# Design review: a minibinder for a Sel1 repeat protein

The target was a bacterial Sel1 domain repeat-containing protein.

Target sequence: MKNSIAHILKSSTVTAGITLCLMATATAASPLDEGVNSYRHGNFEASAKTFAPLAEQGNATAQYLLACQMINGVGVNADEKRGWELMKASADNHNPDASMVIARRLEATGAKTDNIRPLYQQAADQNQAQAMLWLALDAMDQGKPDQAKQHLSTAWEAGDPRAATLLANRFADSDTARYQYLRQAAERGEMRAAAYLAEEARTLGDPVEAIGWCAIATGLPGHDQHADWKSIGDAVEKNCSQYDKDLSSADRATNREKVDQFLARFFDGYKPWKPWRPCAVN

Starting binder: SRRKERRIRRIERRYERFQRYLKRQIRKHPGNKKIVKLLLKKLLRAFYDYIEALFEVEEIEFYLDDDDDD

In silico complex, binder last:
């Protein structure tokens, strides 16, 4: 219902379209929705057949997903040349995920940053939070901290908790603000934020938070779901294990109930950010 | 990936050496709260820098020189 309401008459001021907006009674999936649903369920031949005419008509999402299928040979015979042409068409039609895929490929092939930046800017203009994060780091590298902070704030508003971690570490103007950014990032699944809070709690001599944040940092669902972050996970685990060796069993027993309460409060607010990223190209 | 793994190991070894050095210095000054506070701040910063370096290797490739990647 909530999502259907978001589609309700896109604009309450559209008077000429009111009769056509009664097409909301047609809760039947659009051809695009059918293609995406097929894709999500692994019916890749069906999704490609559905996407092909939509892509020909300039549908940017169909172009993006079909391009990814053609590059990878999933549900169709592989055709990298045509796949990348279609990915470019998708980016030109304002699909931010297509722009990101092209930008990542250019990075991998060693293109100059000046050639990559416009693609990240294009994706960020279309509310792609990961592109905003890239622009923030690029602005920091260029010595433009005000622009970096603005990009991070926008990325955080779009939901990327890595932006909150960077705001905490680079731009927070008080220990209280930094702690709140890091806690909120951890609640959205940012393992680094929990690890930083654990190390800080150790430094301040707060065993309840030190134990609690280490349990969170090493136990967040998907520690192995972030396989591309394995080096970070290993480093965090090692750091927390060293702290555990320094603790007495009396400290653990004394604080056990407080740690359990701390963890319960944290996980009551835990809502990890999991954007759908259906295309991985090499 | 072998290049990435070597970079990760280099970052780790650098951090571990610095961590051990700082922990050793802390043990040498047990009664000097001012020096211990300073060393603890350095230790905390070292951990932040280590994890951020790993993040850059894992997520943001423009800090990597891949001109001579085979």
């Amino acid at each position: 219902m909530k999502n259907s309401i978001a589609h309700i008459l896109k604009s309450s001021t559209v008077t000429a379209g009111i009769t056509l907006c009664l097409m909301a009674t047609a809760t039947a999936a659009s051809p695009l929705d059918e293609g995406v649903n097929s894709y999500r369920h692994g019916n890749f031949e069906a999704s490609a057949k559905t996407f092909a005419p939509l892509a020909e008509q300039g549908n940017a999402t169909a172009q993006y997903l079909l391009a990814c299928q053609m590059i990878n040979g999933v549900g169709v015979n592989a055709d990298e040349k045509r796949g990348w042409e279609l990915m470019k068409a998708s980016a030109d039609n304002h699909n931010p995920d297509a722009s990101m895929v092209i930008a990542r490929r250019l990075e991998a092939t060693g293109a100059k940053t000046d050639n990559i930046r416009p693609l990240y800017q294009q994706a960020a203009d279309q509310n792609q939070a990961q592109a905003m994060l890239w622009l923030a780091l690029d602005a920091m590298d260029q010595g433009k901290p005000d622009q970096a902070k603005q990009h991070l704030s926008t990325a955080w508003e779009a939901g990327d908790p890595r932006a909150a971690t960077l705001l905490a570490n680079r731009f927070a103007d008080s220990d209280t603000a930094r702690y709140q950014y890091l806690r909120q990032a951890a609640e959205r699944g940012e393992m680094r934020a929990a690890a930083y809070l654990a190390e800080e709690a150790r430094t301040l001599g707060d065993p309840v938070e030190a134990i609690g944040w280490c349990a969170i940092a090493t136990g967040l669902p998907g520690h192995d779901q972030h396989a591309d972050w394995k080096s970070i996970g290993d480093a965090v685990e090692k750091n927390c294990s060293q702290y555990d060796k320094d603790l007495s069993s009396a400290d653990r027993a004394t604080n056990r109930e407080k740690v359990d309460q701390f963890l319960a409060r944290f996980f009551d607010g835990y809502k990890p950010w999991k954007p759908w990223r259906p295309c991985a190209v090499n | 990936s072998r290049r990435k793994e070597r970079r990760i190991r280099r970052i780790e070894r650098r951090y571990e050496r610095f961590q051990r050095y700082l922990k050793r210095q802390i043990r040498k000054h047990p009664g000097n709260k001012k020096i211990v506070k300073l060393l603890l701040k350095k230790l905390l910063r070292a951990f932040y820098d280590y994890i951020e370096a790993l993040f850059e290797v894992e997520e943001i490739e423009f800090y990597l020189d891949d001109d001579d990647d085979d």

All structures and binding effects here were computed rather than measured, and may be mistaken.

## 1. F47->W/L54->Q/F55->Q/D66->Y

Predicted binding was far weaker with these replacements. Binder F47 had rested against target A195, Y196, E199 and N239, with L54 and F55 extending the packing along helix 2; loop residue D66 had no stable partner. The candidate could not be placed reliably, so crowding by tryptophan and lost nonpolar surface were only possible explanations.

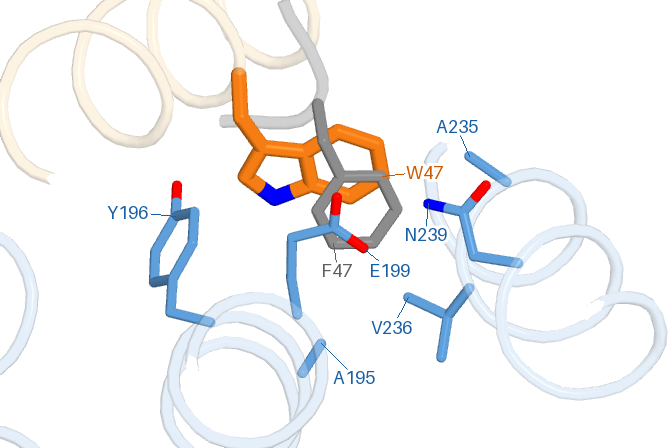
F47->W near target Y196, E199 and N239, with the old side chain gray, the new orange and target residues blue. Throughout, dashed lines are the polar contacts of just the one model drawn; the description keeps to bonds found in a majority of the models.

## 2. F55->Q/I60->V

This pair left predicted affinity about level and was not kept. In a shifted pose, binder Q55 hydrogen-bonded to target R192, where phenylalanine had packed, and the shorter V60 lost target L137. Binder E59 lost its salt bridge to target R162, perhaps offset by binder Y48 hydrogen-bonding to target R178.

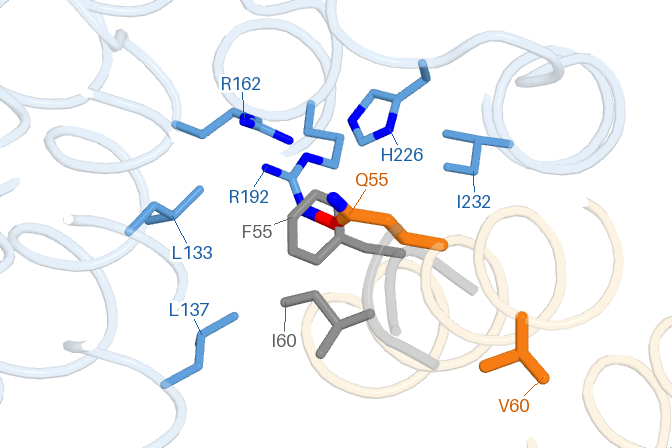
F55->Q/I60->V near target L137, R162 and R192.

## 3. E12->K/F47->P

Computed binding went down sharply, leaving no dependable pose. Binder E12, on helix 1, had only grazed target K238. Lysine there may have been repelled, while proline removed the F47 ring and probably disrupted helix 2.

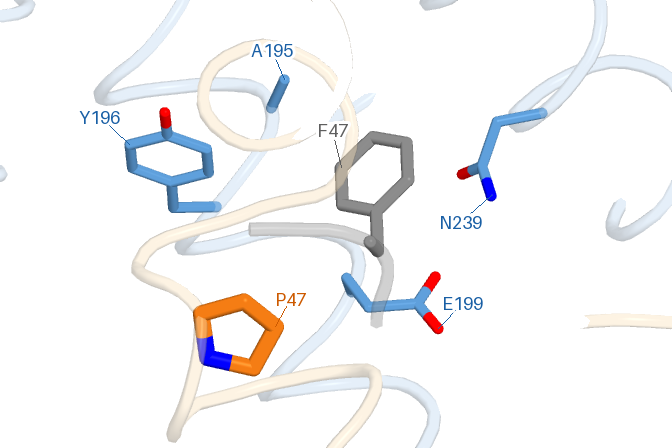
F47->P overlaid on the earlier pose, near target A195, Y196, E199 and N239.

## 4. E52->D/Y63->N

The candidate was inferior by the score, and its placement was uncertain. Binder E52 had formed a salt bridge with target R192 and a hydrogen bond with target Y196, which aspartate may have been too short to maintain. Binder Y63 had merely brushed target D141.

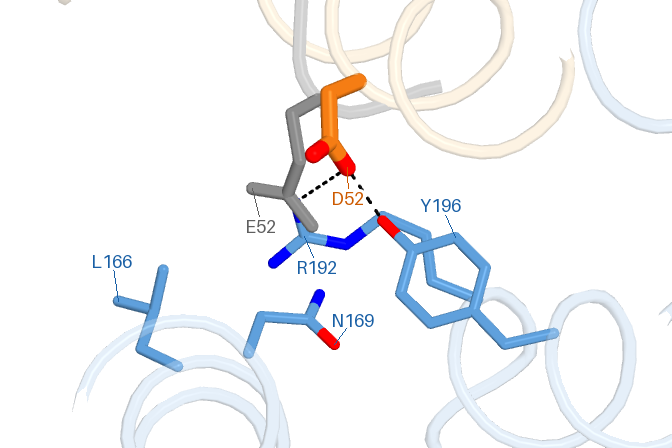
E52->D near target R192 and Y196.

## 5. L44->I/Y63->N

Predicted affinity rose, making this the parent sequence. As the pose shifted, binder position 44 moved from target E199 and E200 to E200, T203 and L204, plausibly a better setting for a nonpolar side chain. Binder R45 gained a hydrogen bond to the target N169 backbone, while binder N63 had no lasting contact. Since candidate 4 shared Y63->N, the contrast pointed to positions 44 and 52.

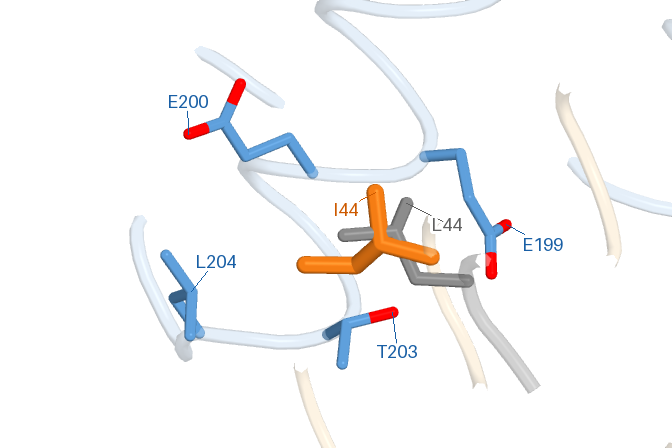
L44->I near target E199, E200, T203 and L204.

## 6. E12->Y/F47->R/F55->I/D66->H

Together these replacements were expected to hurt greatly, and no reliable pose emerged. In the parent sequence, binder E12 had paired with target K238, and binder F55 had packed against target R192, W229 and I232; binder D66 was unengaged. Losing that salt bridge and both phenylalanine rings probably undermined the interface.

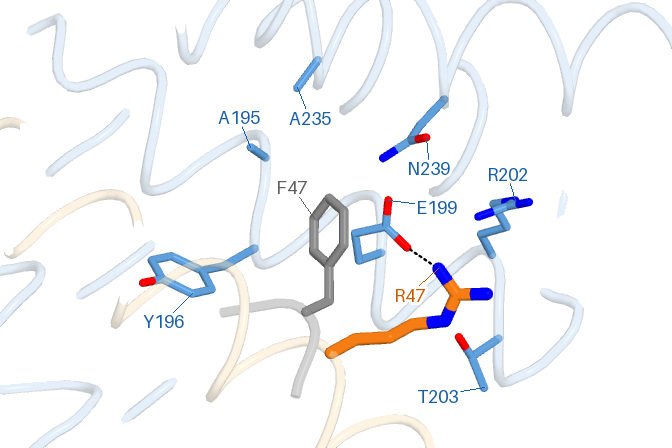
F47->R near target Y196, E199, R202 and N239.

## 7. E16->K/E61->F

Computed binding hardly moved, and the parent sequence stayed. The pose shifted, with binder position 16 losing its salt bridge to target K238 and position 61 its marginal contact with target R162. Neither interaction appeared essential.

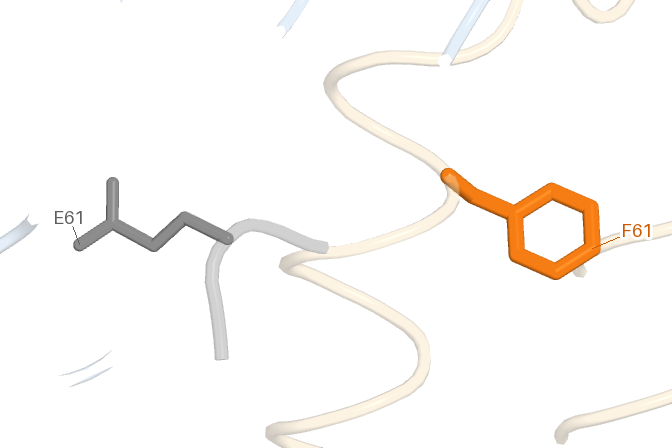
E61->F, with the old binder overlaid on the new pose and no target residue close enough to draw.

## 8. E56->F/F62->I

Predicted binding was stronger, and both replacements were carried forward. Binder F56 reached target L137, whereas glutamate had lacked a stable partner. With the pose shifting, binder position 62 left L137 for target E107. The leucine may have been better covered by a ring at 56, though neither replacement was tested alone.

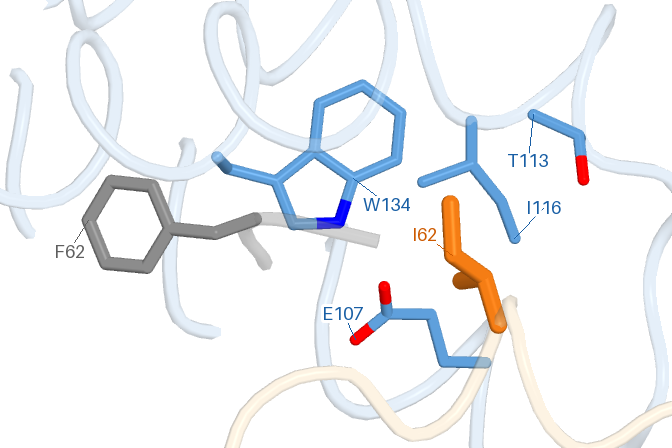
F62->I near target E107 and W134, with the old binder overlaid on the new pose.

## 9. Y48->N/I62->A

This candidate was superior by the score and became the parent sequence. Binder N48 retained packing and a backbone hydrogen bond with target Y196, but gave up tyrosine's contacts with target N169, R178 and E200. Binder A62 lost target E107. Meanwhile, binder D49 gained a hydrogen bond to target N169, and binder E52 a backbone hydrogen bond with Y196. Smaller side chains may have let the helix settle better.

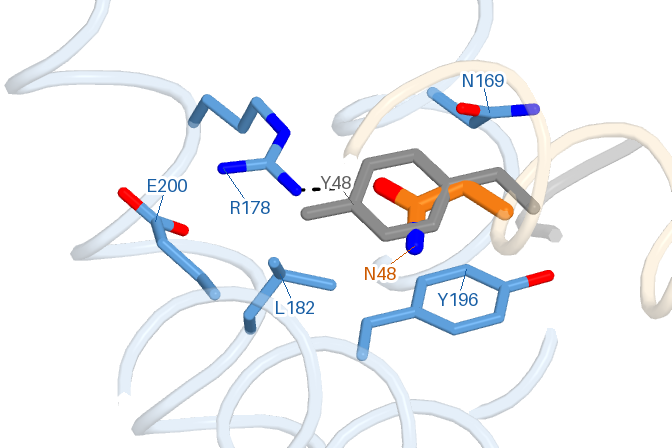
Y48->N near target N169, R178, Y196 and E200.

## 10. L40->K/R45->K/E59->F/D65->P

Computed binding went up, and the whole set was kept. Binder F59 traded a salt bridge with target R162 for broader packing across target L133, W134, L137 and W229, a hydrophobic patch suited to an aromatic ring. Binder P65 brought a previously free loop position against target A108 and G110. Binder K40 still lay against target T203, while K45 lost arginine's hydrogen bond to target N169. The new packing probably outweighed the losses.

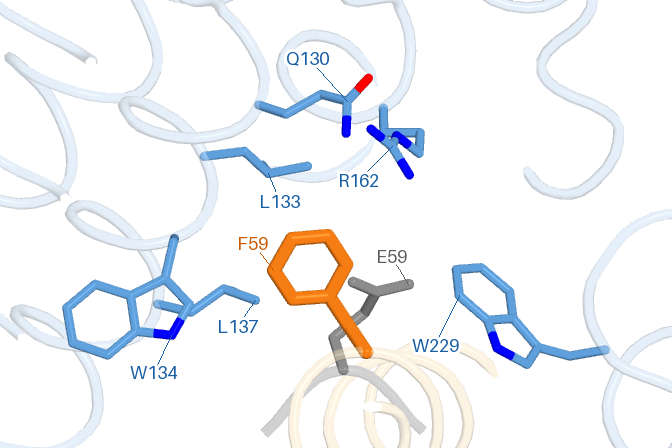
E59->F near target L133, W134, L137, R162 and W229.

## 11. I44->A/K45->G

With this pair, predicted affinity fell. Binder A44 reached target E199 instead of E200, T203 and L204, and glycine may have loosened the binder helix. Binder E12, K40 and D49 also lost their respective contacts with target K238, T203 and N169.

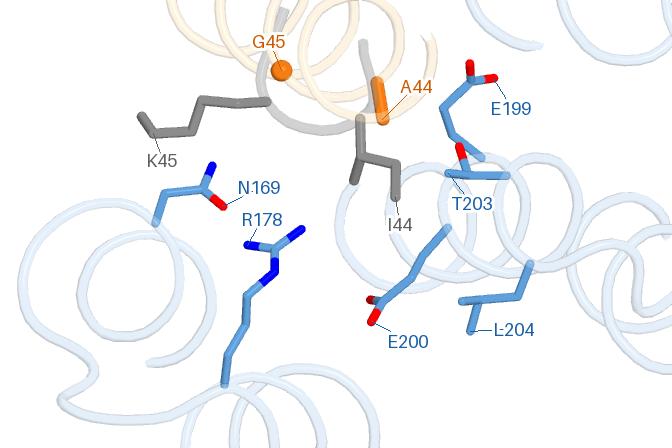
I44->A/K45->G near target N169, E199, T203 and L204.

## 12. I8->Q/P65->E

Predicted binding was essentially unchanged, so neither replacement was adopted. Binder Q8 hydrogen-bonded to target S231, where isoleucine had packed. Binder E65 lost proline's contacts with target A108 and G110, suggesting that these had contributed little in candidate 10.

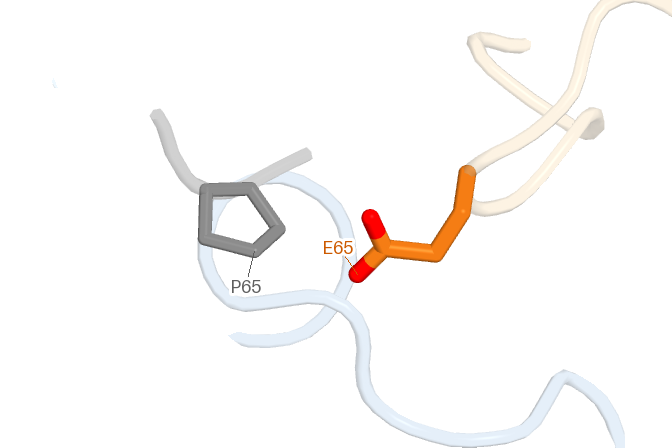
P65->E, with the old binder overlaid on the new pose and no target residue within drawing range.

## 13. F47->L/N48->F

These replacements were expected to hurt. Binder L47 held target E199 and N239 but lost A195 and Y196. Although binder F48 added packing against target N169 and E200, binder I44 lost target L204, and E52 its backbone hydrogen bond with target Y196. That bond had appeared when position 48 shrank, hinting that bulk there interfered.

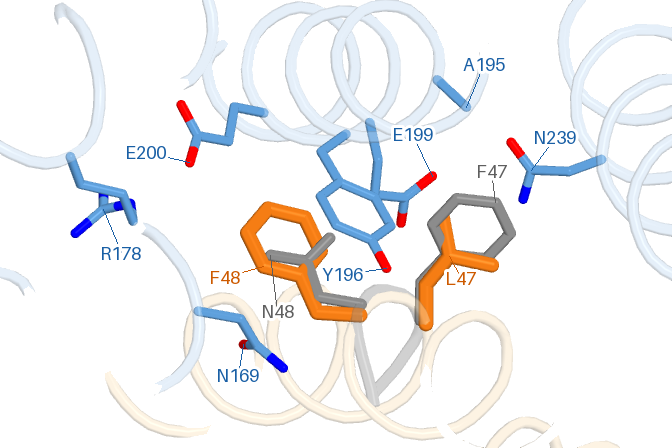
F47->L/N48->F near target N169, A195, Y196 and E200.

## 14. Q19->K/L64->K

Predicted affinity held roughly steady, and the parent sequence was retained. Both binder positions seemed peripheral before and after: 19, on helix 1, skimmed target Q242, and 64, in the terminal loop, skimmed target E107.

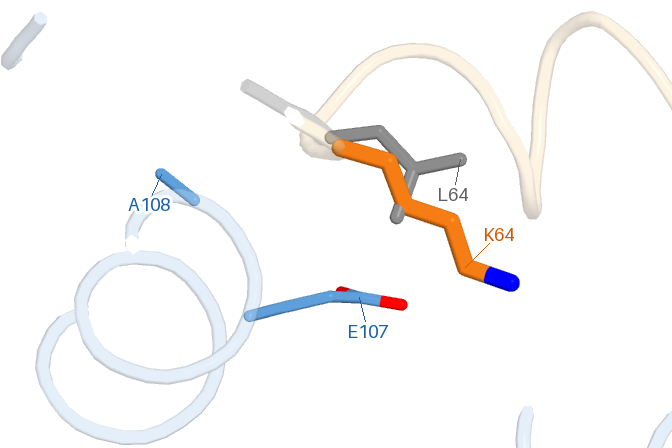
L64->K near target E107 and A108.

## 15. N48->D/L54->R/E58->Q/N63->T

Computed binding went down steeply, and the binder took a different pose. In the parent sequence, binder L54 had packed against target I232, E58 had hydrogen-bonded to target S231, and N63 had come to engage target R104, E107 and A108. Now binder D48 paired with target R277, R54 met target E107, and T63 lay against target L166 and Y196, while Q58 made only glancing contacts. New charges on the binding face may have disfavored the earlier arrangement.

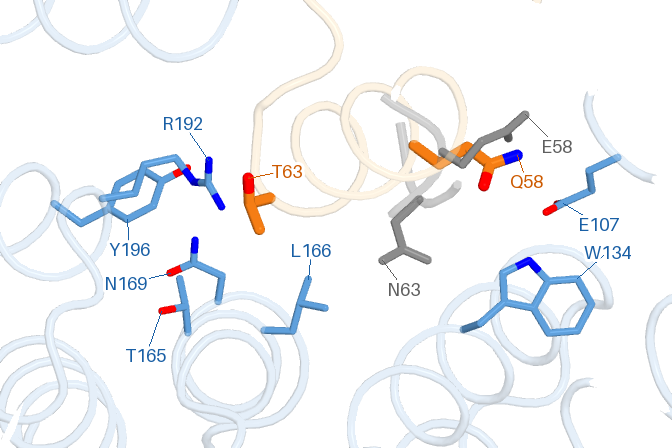
N63->T/E58->Q near target E107, W134, L166 and Y196, with the old binder overlaid on the new pose.

## The resulting design

Candidate 10 was best overall, with far stronger predicted binding than the start and a confidently modelled interface.

Final binder: SRRKERRIRRIERRYERFQRYLKRQIRKHPGNKKIVKLLKKKLIKAFNDYIEALFFVEFIEANLPDDDDD

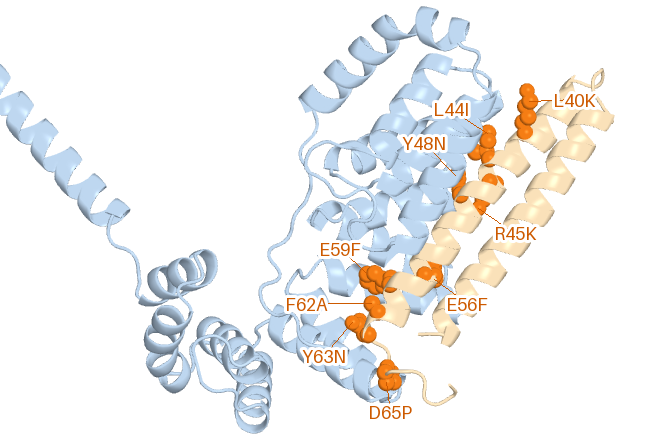
The final complex, with the target pale blue, the binder pale orange and side chains changed from the start as orange spheres.

The predictions favored an interface carried by binder helix 2. They preferred phenylalanine at 47 against target A195 and Y196, isoleucine at 44 beside target T203 and L204, and aromatic rings at 56 and 59 on the hydrophobic patch around target L137. Nonpolar binder I51, L54 and F55 filled the stretch between, although F55->Q was tolerated early on. A compact asparagine at 48 accompanied hydrogen bonds from binder D49 and E52 to target N169, with E52 also forming a salt bridge to target R170. Binder positions 8, 16, 19, 61, 64 and 65 appeared permissive.

The predictions argued against replacing binder F47, shortening E52, trimming 44 and 45 together, restoring bulk at 48, or making 54 polar or charged. Because replacements always came in groups, each preference remained an inference.